# Nanobody mutations against a PadR family regulator

Target, a PadR family transcriptional regulator from Bacteroidota (possibly one domain of it): MRRTFLGEFEELVLLTVAILGKNAYAVTVTQELENKTGRLVGFSSVHTTLQRLEEKSYLTSVMGGATAEHGGRRKRFFVVTALGQKH

Starting nanobody: EVQLVESGGGLVQAGGFLRLSCELRGSTFSRSITAWFRQAPGKEREFVAGMGSLTLYGEFVKGRFTISRDNAKSTVYLQMSSLKPEDTAIYFCARIELSSSSPPPGALLYWGRGTQVTVSS

Modelled complex:
């Protein structure tokens, strides 16, 4: 049985995704972390961390939340993986 | 099986206090994140407080609530003070637990059944 550890920032990002529920994407996660911690965390650091958590299978993502009227850019929404969602 | 068992809810008058408890049962893990959420009728679930390596609070808390934990008892607490009628809600304990022992690996989000907090004026 293998143990898994998260760094402090990875834990914060993962918790923030859970806080935001259906509305977690890189911009909202960054904003929420800065609001809750009072620290500047930077979009690129959050984006990289979200990708790493997804690579580790602690998050999954889906595309959504954009239309052609908004410049065609879709948002990548993150959720805690399906294995971790009960109720 | 992992279970979260909440307790400590009830009816209190405005200005009063309660301590909610969330006991984790049936788990072995290296690290976990525990949080409290609340939901009033007809409203979306709202983040109250969370704890991992650091502690976070919802903006409405404004110093009135304190989250803490006792690792020996596998229990996380929410100390609530200066309670207001708008704090009336079902309070849910939630836990993010990392699983590395089962394919596929992943993070598990568990919810308790909730405990009712009712604050009367």
């Amino acid at each position: 049985m293998r143990r898994t550890f998260l760094g402090e920032f990875e834990e914060l990002v993962l918790l923030t995704v859970a806080i935001l529920g259906k509305n977690a994407y890189a911009v909202t996660v960054t904003q929420e972390l800065e609001n809750k911690t009072g620290r500047l965390v930077g979009f690129s650091s959050v984006h990289t961390t979200l990708q790493r958590l997804e690579e580790k299978s602690y998050l999954t993502s889906v595309m959504g939340g954009a239309t052609a009227e908004h410049g065609g850019r879709r948002k990548r929404f993150f959720v805690v993986t399906a294995l971790g969602q009960k109720h | 099986e992992v279970q979260l068992v909440e307790s400590g809810g009830g009816l209190v008058q405005a200005g009063g206090f309660l301590r909610l408890s969330c006991e984790l049962r049936g788990s072995t893990f290296s690290r976990s994140i525990t949080a409290w959420f609340r939901q009033a009728p007809g409203k979306e679930r709202e983040f109250v407080a969370g704890m991992g390596s650091l502690t976070l609070y919802g903006e409405f808390v404004k110093g009135r609530f304190t989250i803490s934990r006792d690792n020996a008892k596998s229990t996380v607490y929410l100390q609530m003070s200066s309670l207001k009628p708008e704090d009336t809600a079902i309070y849910f304990c939630a836990r993010i637990e990392l699983s590395s022992s089962s394919p596929p690996p992943g993070a598990l989000l568990y919810w308790g059944r909730g405990t009712q907090v009712t604050v009367s004026s």

The starting site combined helical and loop surfaces. The binder's CDR1 and CDR2 met target Glu8, Glu11, Leu12 and Leu15, while its framework Phe37 and Phe47 rested on target Ile19. CDR3 reached target Thr4, Leu6, Leu14, Tyr58 and the stretch around Leu83.

All structures and binding effects here were computed, not measured. Residues are numbered sequentially along each chain, without an antibody numbering scheme.

## 1. Position 104 in CDR3

Methionine in place of Pro104 was predicted to be neutral. Neither residue held a steady target contact, so the flexible, hydrophobic side chain added no packing. Elsewhere, binder Leu56 lost touch with target Lys36. The starting design was retained.

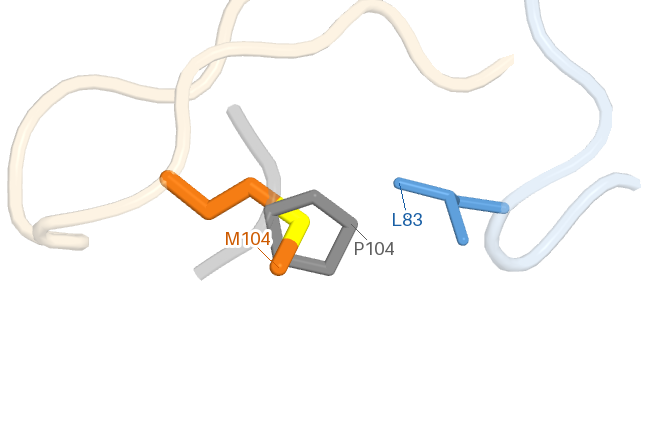
Methionine in place of Pro104 near target Leu83, with the old side chain gray, the new one orange and target residues blue. Each close-up shows one of several predicted models, with close polar atoms joined by dashes; only those that persist from model to model count as bonds in the text.

## 2. Position 100 in CDR3

With tryptophan in place of Ser100, the mutant scored level with the starting design and was set aside. Serine had rested against target Thr4, whereas the much larger indole found no lasting partner. That contact apparently mattered little.

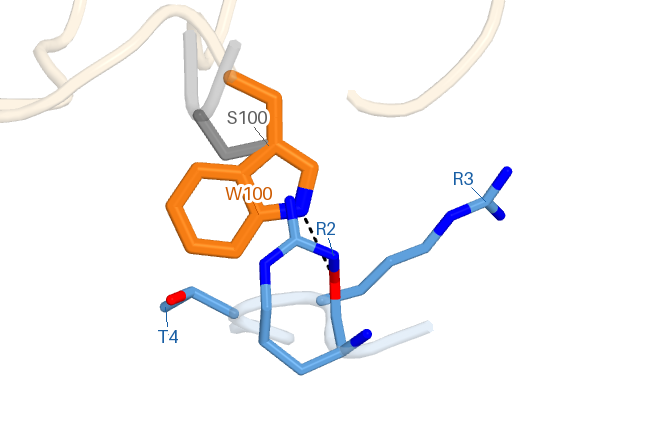
Tryptophan in place of Ser100, with target Arg2, Arg3 and Thr4.

## 3. Positions 53 and 108

Tyrosine in place of Ser53 in CDR2, together with isoleucine in place of Leu108 in CDR3, left predicted binding about the same. Tyr53 kept the packing on target Glu8 and the backbone hydrogen bond to Glu11, but lost serine's side-chain bond to that glutamate. Ile108 lay against target Ala82 instead of Leu83. The binder also gained a backbone bond from Leu109 to target Ala82 and packing from Trp111 to target Lys86. Gains and losses may have cancelled, and the pair was not adopted.

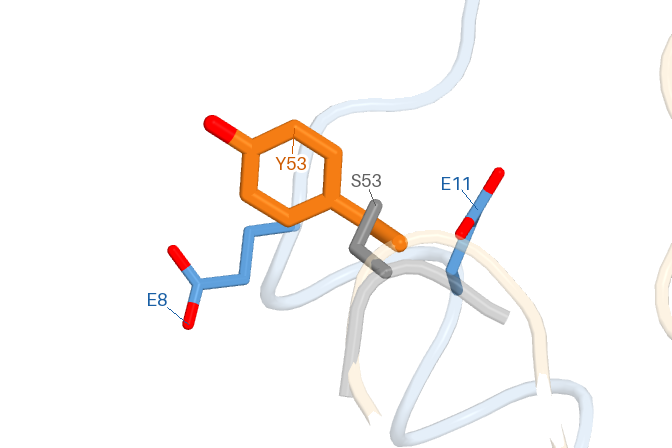
Tyrosine in place of Ser53, with target Glu8 and Glu11.

## 4. Positions 31 and 58

Lysine in place of Arg31 in CDR1 and tryptophan in place of Gly58 in CDR2 were jointly predicted to be neutral. Arginine's salt bridge with target Glu11 gave way to lysine packing on target Phe5, while Trp58 leaned on target Lys36, which glycine had only grazed. Either the salt bridge was dispensable or new contacts compensated. Neither mutation was kept.

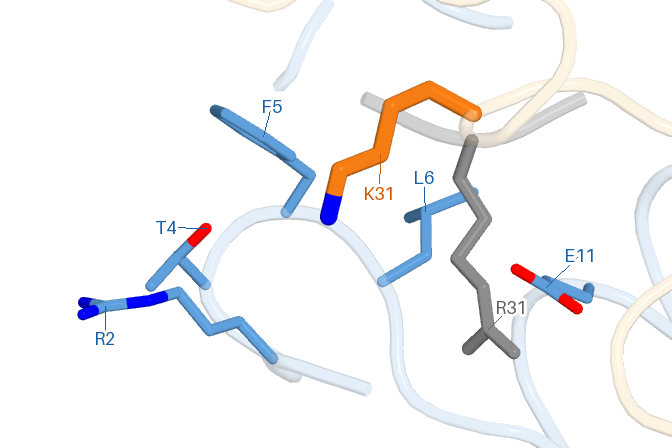
Lysine in place of Arg31, with target Arg2, Thr4, Phe5, Leu6 and Glu11.

## 5. Position 30 in CDR1

Asparagine in place of Ser30 made no clear difference to the score. Both small polar residues lacked a steady target partner, which probably explained the indifference. Serine stayed.

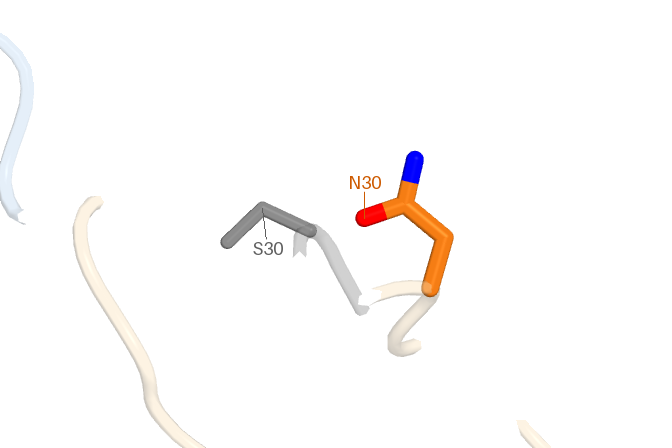
Asparagine in place of Ser30, with the old binder laid onto the new pose and no target residue close enough to draw.

## 6. Positions 53 and 100

A mutant with threonine in place of Ser53 and arginine in place of Ser100 scored alongside the starting design, which remained the best design so far. Threonine preserved the hydroxyl, the packing on target Glu8 and the hydrogen bonding to Glu11. In CDR3, Arg100 packed on target Phe5 instead of Thr4, without finding a salt bridge.

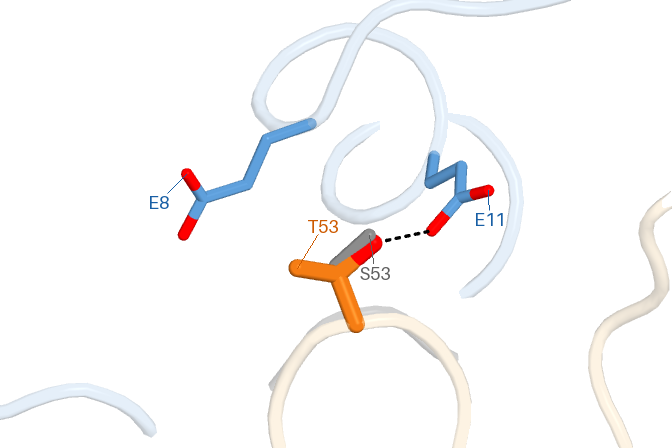
Threonine in place of Ser53, with target Glu8 and Glu11.

## 7. Position 108 in CDR3

Isoleucine in place of Leu108, this time alone, was predicted to bind more tightly and gave a new best design so far. Leucine had packed on target Leu83, whereas isoleucine reached both Ala82 and Leu83. Branching nearer the backbone may have suited this nonpolar loop surface. The result also suggested that Tyr53 had masked the benefit in mutant 3.

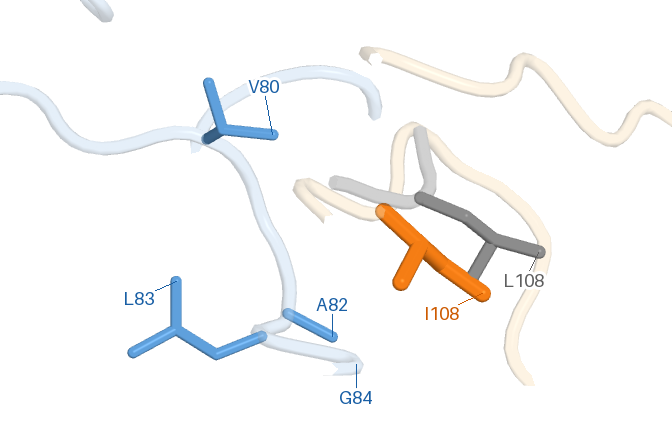
Isoleucine in place of Leu108, with target Val80, Ala82, Leu83 and Gly84.

## 8. Positions 50 and 109

Alanine in place of Gly50 in CDR2, with phenylalanine in place of Leu109 in CDR3, scored far below the best design so far and was discarded. No reliable bound arrangement emerged. Gly50 had just brushed target Leu15, while Leu109 had packed on target Val80 and Leu83 and formed backbone bonds with Ala82 and Gly84. Both mutations added bulk, and either might have crowded the interface.

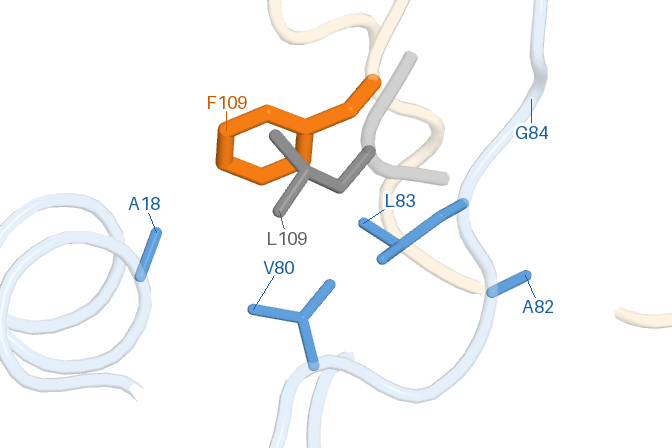
Phenylalanine in place of Leu109, with target Ala18, Val80, Ala82, Leu83 and Gly84.

## 9. Positions 54 and 96

Isoleucine in place of Leu54 in CDR2 and leucine in place of Ile96 in CDR3 were together predicted to be strongly deleterious. Leu54 had covered target Glu8 and Leu12, and Ile96 had sat on target Leu14. The mutant could not be placed with confidence and was dropped. Since both swaps preserved size and hydrophobicity, shape may have mattered at one or both positions.

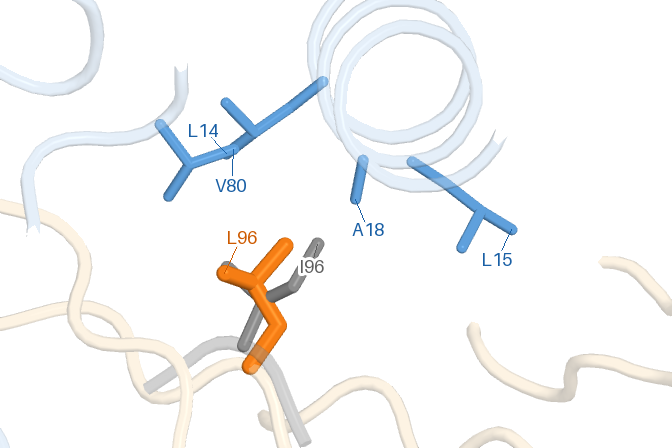
Leucine in place of Ile96, with target Leu14, Leu15, Ala18 and Val80.

## 10. Positions 53 and 54 in CDR2

With arginine in place of Ser53 and serine in place of Leu54, the mutant was superior by the score and became the best design so far. Arg53 kept the backbone bond to target Glu11 and replaced serine's side-chain bond with a salt bridge. It also packed on target Glu8 and Glu11 and hydrogen-bonded to the backbone of target Leu6. Ser54 gave up leucine's contact with target Leu12 but added a hydrogen bond to Glu8. A positive charge beside a hydroxyl plausibly suited this acidic patch, though their contributions were not separated.

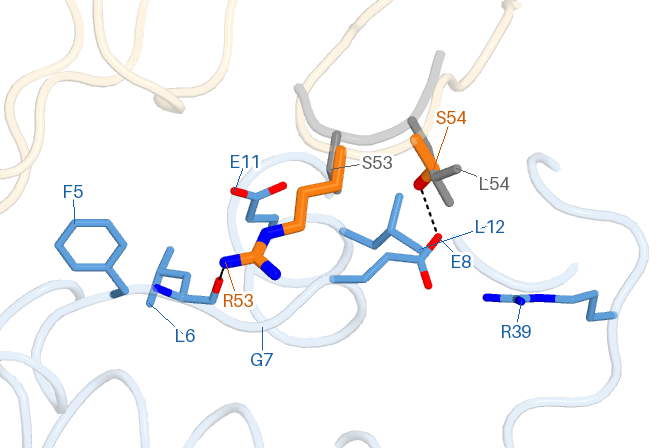
Arginine in place of Ser53 and serine in place of Leu54, with target residues including Leu6, Glu8, Glu11 and Leu12.

## 11. Position 96 in CDR3

Arginine in place of Ile96 was predicted to bind far more weakly, so isoleucine stayed. Isoleucine had packed on target Leu14, and the mutant yielded no trustworthy complex. A long, charged side chain was probably hard to accommodate on that hydrophobic surface.

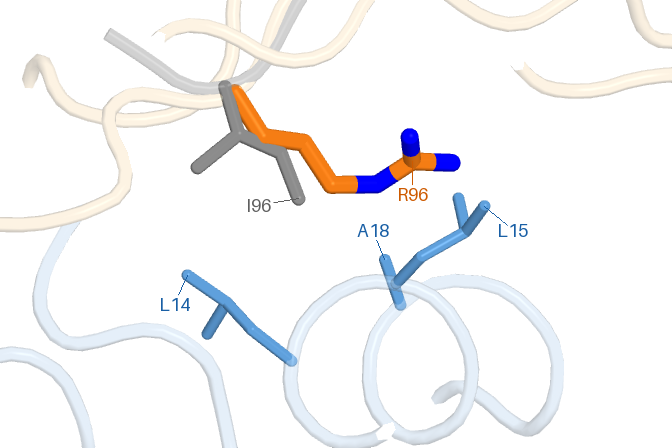
Arginine in place of Ile96, laid onto the earlier design's pose, with target Leu14, Leu15 and Ala18.

## 12. Position 54 in CDR2

Methionine in place of Ser54 scored below the best design so far and was rejected. It restored packing on target Leu12 and still touched Glu8, but lost the hydrogen bond to that glutamate. With binder Arg53 alongside, the polar bond appeared to be worth more than the hydrophobic contact.

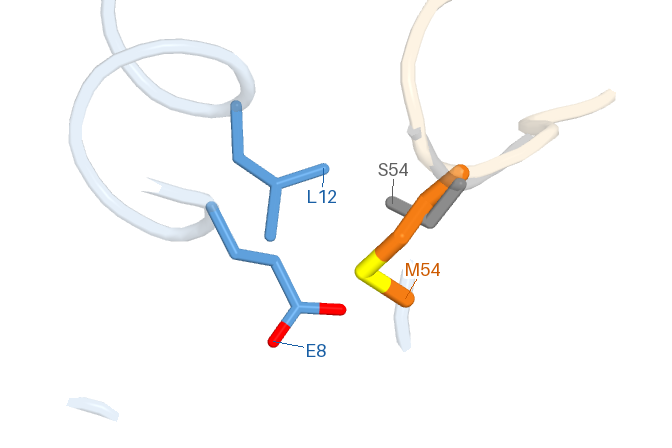
Methionine in place of Ser54, with target Glu8 and Leu12.

## 13. Positions 53 and 59 in CDR2

The mutant carrying valine in place of Arg53 and glutamine in place of Glu59 was markedly inferior by the score and went no further. Valine kept the backbone bond and packing with target Glu11, but lost the salt bridge and the contacts with target Leu6 and Glu8. Residue 59 only skimmed the target near Asn35 in either form. Losing arginine was therefore the likelier cause, although it was not tested alone.

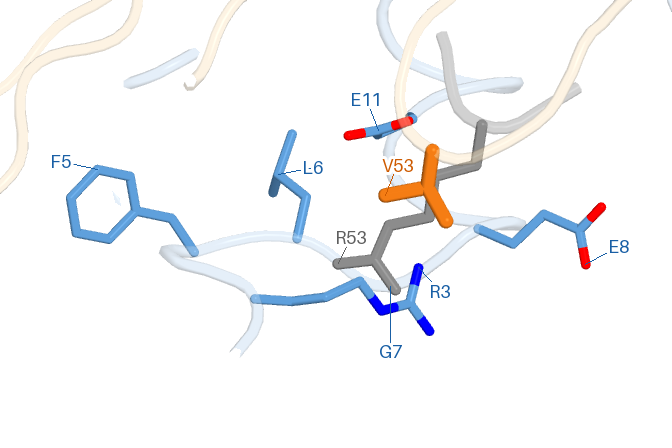
Valine in place of Arg53, with target residues including Leu6, Glu8 and Glu11.

## 14. Positions 56 and 100

Phenylalanine in place of Leu56 in CDR2, combined with leucine in place of Ser100 in CDR3, was predicted to bind much more weakly. Leu56 had spanned target Leu12, Leu15 and Lys36, whereas the ring lay on Glu8, Glu11 and Leu12. Binder Phe47 gained target Leu15, but binder Ile33 lost target Leu14 and binder Arg53 lost target Glu8. Leu100 simply kept serine's contact with target Thr4, so the ring's intrusion into the acidic patch seemed the more probable cause. Both mutations were dropped.

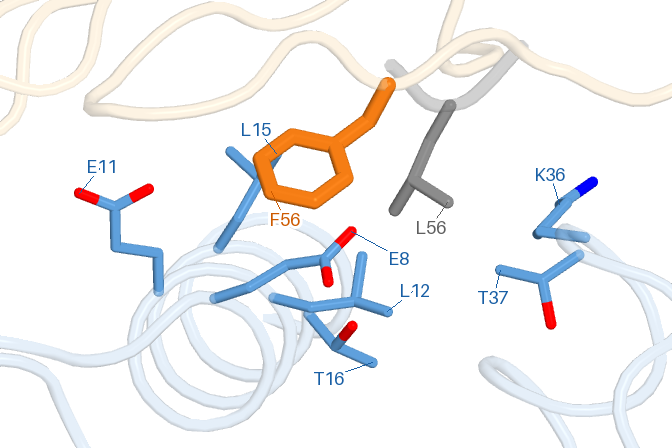
Phenylalanine in place of Leu56, with target residues including Glu8, Glu11, Leu12, Leu15 and Lys36.

## 15. Positions 96 and 109 in CDR3

Threonine in place of Ile96 and glycine in place of Leu109 scored far below the best design so far, and neither was retained. No dependable pose was found. Threonine reduced the nonpolar surface available for target Leu14. Glycine removed the side chain that had touched target Leu83, and may have loosened the backbone that bonded to target Ala82 and Gly84. Either could have been responsible.

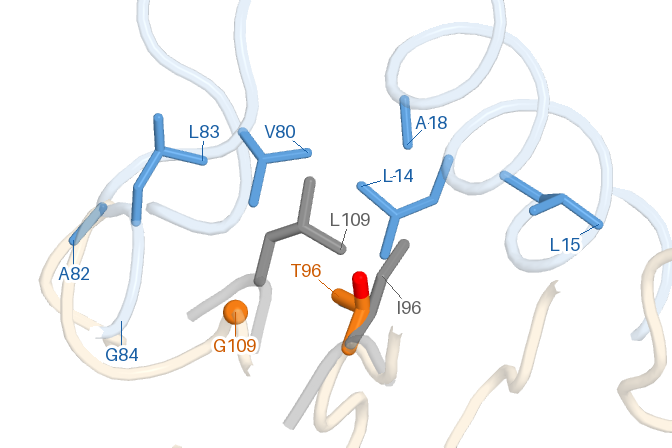
Glycine in place of Leu109 and threonine in place of Ile96, laid onto the earlier design's pose, with target residues including Leu14, Ala82, Leu83 and Gly84.

## 16. Positions 56 and 107

Isoleucine in place of Leu56 in CDR2 and arginine in place of Ala107 in CDR3 were together predicted to be beneficial, giving a new best design so far. Ile56 kept target Leu15 and Lys36 but released Leu12. Arg107 packed on target Ala82 and Gln85, replacing alanine's contact with Tyr58 and backbone bond to Ala82.

The binder also shifted. Its Ile96 reached target Val80, its Leu98 exchanged target Tyr58 for Glu11, and its Ser99 made a backbone bond to target Tyr58. Binder Leu109 lost its bond to target Ala82 and its packing on Leu83. The gain may have come from this overall reseating, and neither mutation could be credited alone.

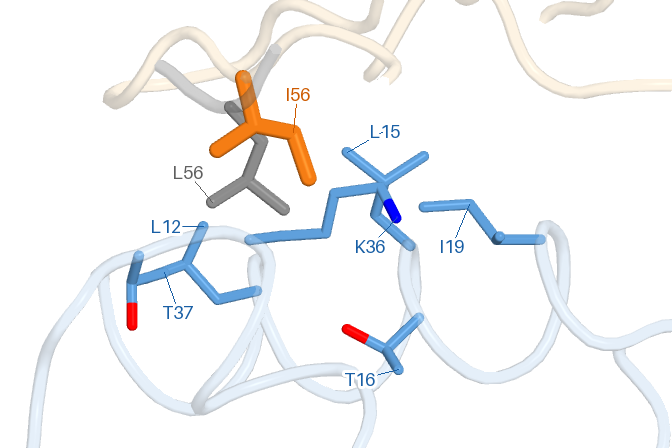
Isoleucine in place of Leu56, with target residues including Leu12, Leu15 and Lys36.

## 17. Position 103 in CDR3

The predicted effect of leucine in place of Pro103 was neutral, and proline stayed. Proline had lightly touched target Lys56 and Ser57, while leucine made no stable contact. The backbone bond to target Tyr58 passed from binder Ser99 to Leu98, and binder Pro104 left target Ser57. The loop seemed able to rearrange at little cost.

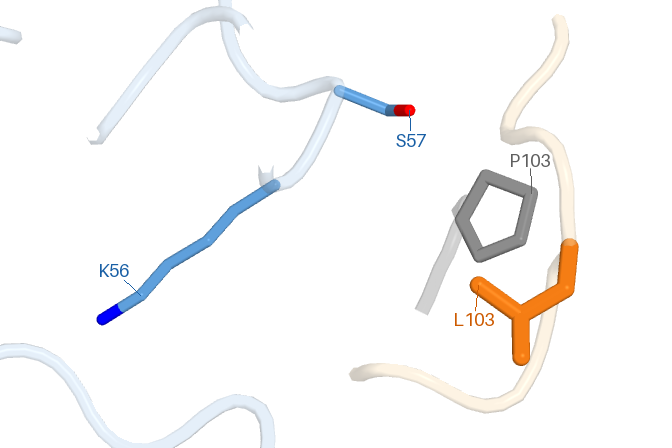
Leucine in place of Pro103, with target Lys56 and Ser57.

## 18. Positions 53 and 109

With asparagine in place of Arg53 in CDR2 and phenylalanine in place of Leu109 in CDR3, the mutant was far inferior by the score and was not kept. It had no convincing bound pose. Short, neutral asparagine could not reproduce arginine's salt bridge with target Glu11 and was unlikely to reach target Leu6. Phenylalanine enlarged a side chain that had packed on target Val80, and it had also featured in mutant 8. Both mutations remained suspect.

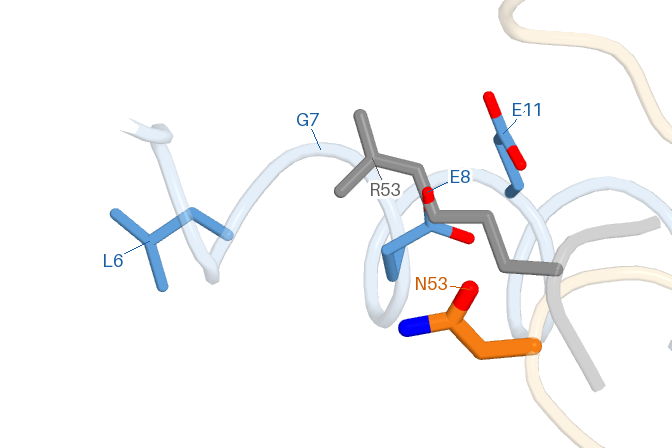
Asparagine in place of Arg53, with target Leu6, Gly7, Glu8 and Glu11.

## The final design

The best design overall was mutant 16: EVQLVESGGGLVQAGGFLRLSCELRGSTFSRSITAWFRQAPGKEREFVAGMGRSTIYGEFVKGRFTISRDNAKSTVYLQMSSLKPEDTAIYFCARIELSSSSPPPGRILYWGRGTQVTVSS

It carried Arg53, Ser54, Ile56, Arg107 and Ile108. It scored far above the starting design, and its interface was predicted with moderate confidence.

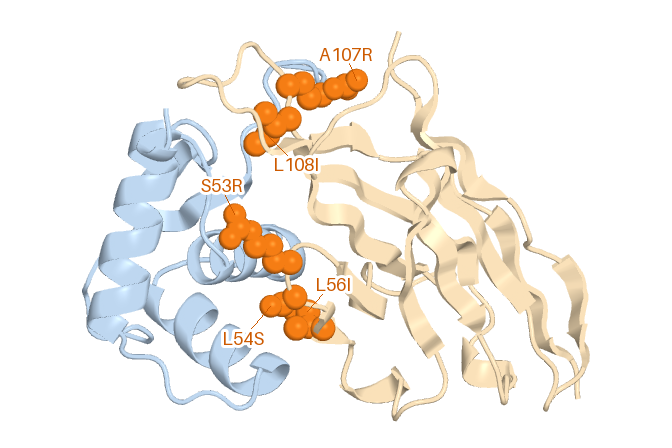
The final complex, with the target pale blue, the binder pale orange and side chains that differ from the start as orange spheres.

## What this target wants from a binder

At the acidic patch of target Glu8 and Glu11, the predictions favored a long, positive side chain at binder position 53 and a small hydrogen-bond donor at 54, supplied by arginine and serine. Once this pair was present, every mutant that disturbed it scored lower.

On the hydrophobic surface of target Leu14, Leu15, Ile19 and Val80, they favored aliphatic side chains at binder positions 56, 96, 108 and 109: isoleucine at the first three and leucine at the last. Binder Ile33, Phe37 and Phe47 also packed here but were never varied. Arg107 was supported only in combination with Ile56. Mutations at binder positions 30, 103 and 104, and tryptophan at 100, brought no predicted gain.

The clearest thing to avoid was arginine at 96, which was strongly deleterious in the predictions by itself. Leucine or threonine at 96, phenylalanine at 56, and phenylalanine or glycine at 109 also warranted caution, though each was seen only in poorly scoring double mutants.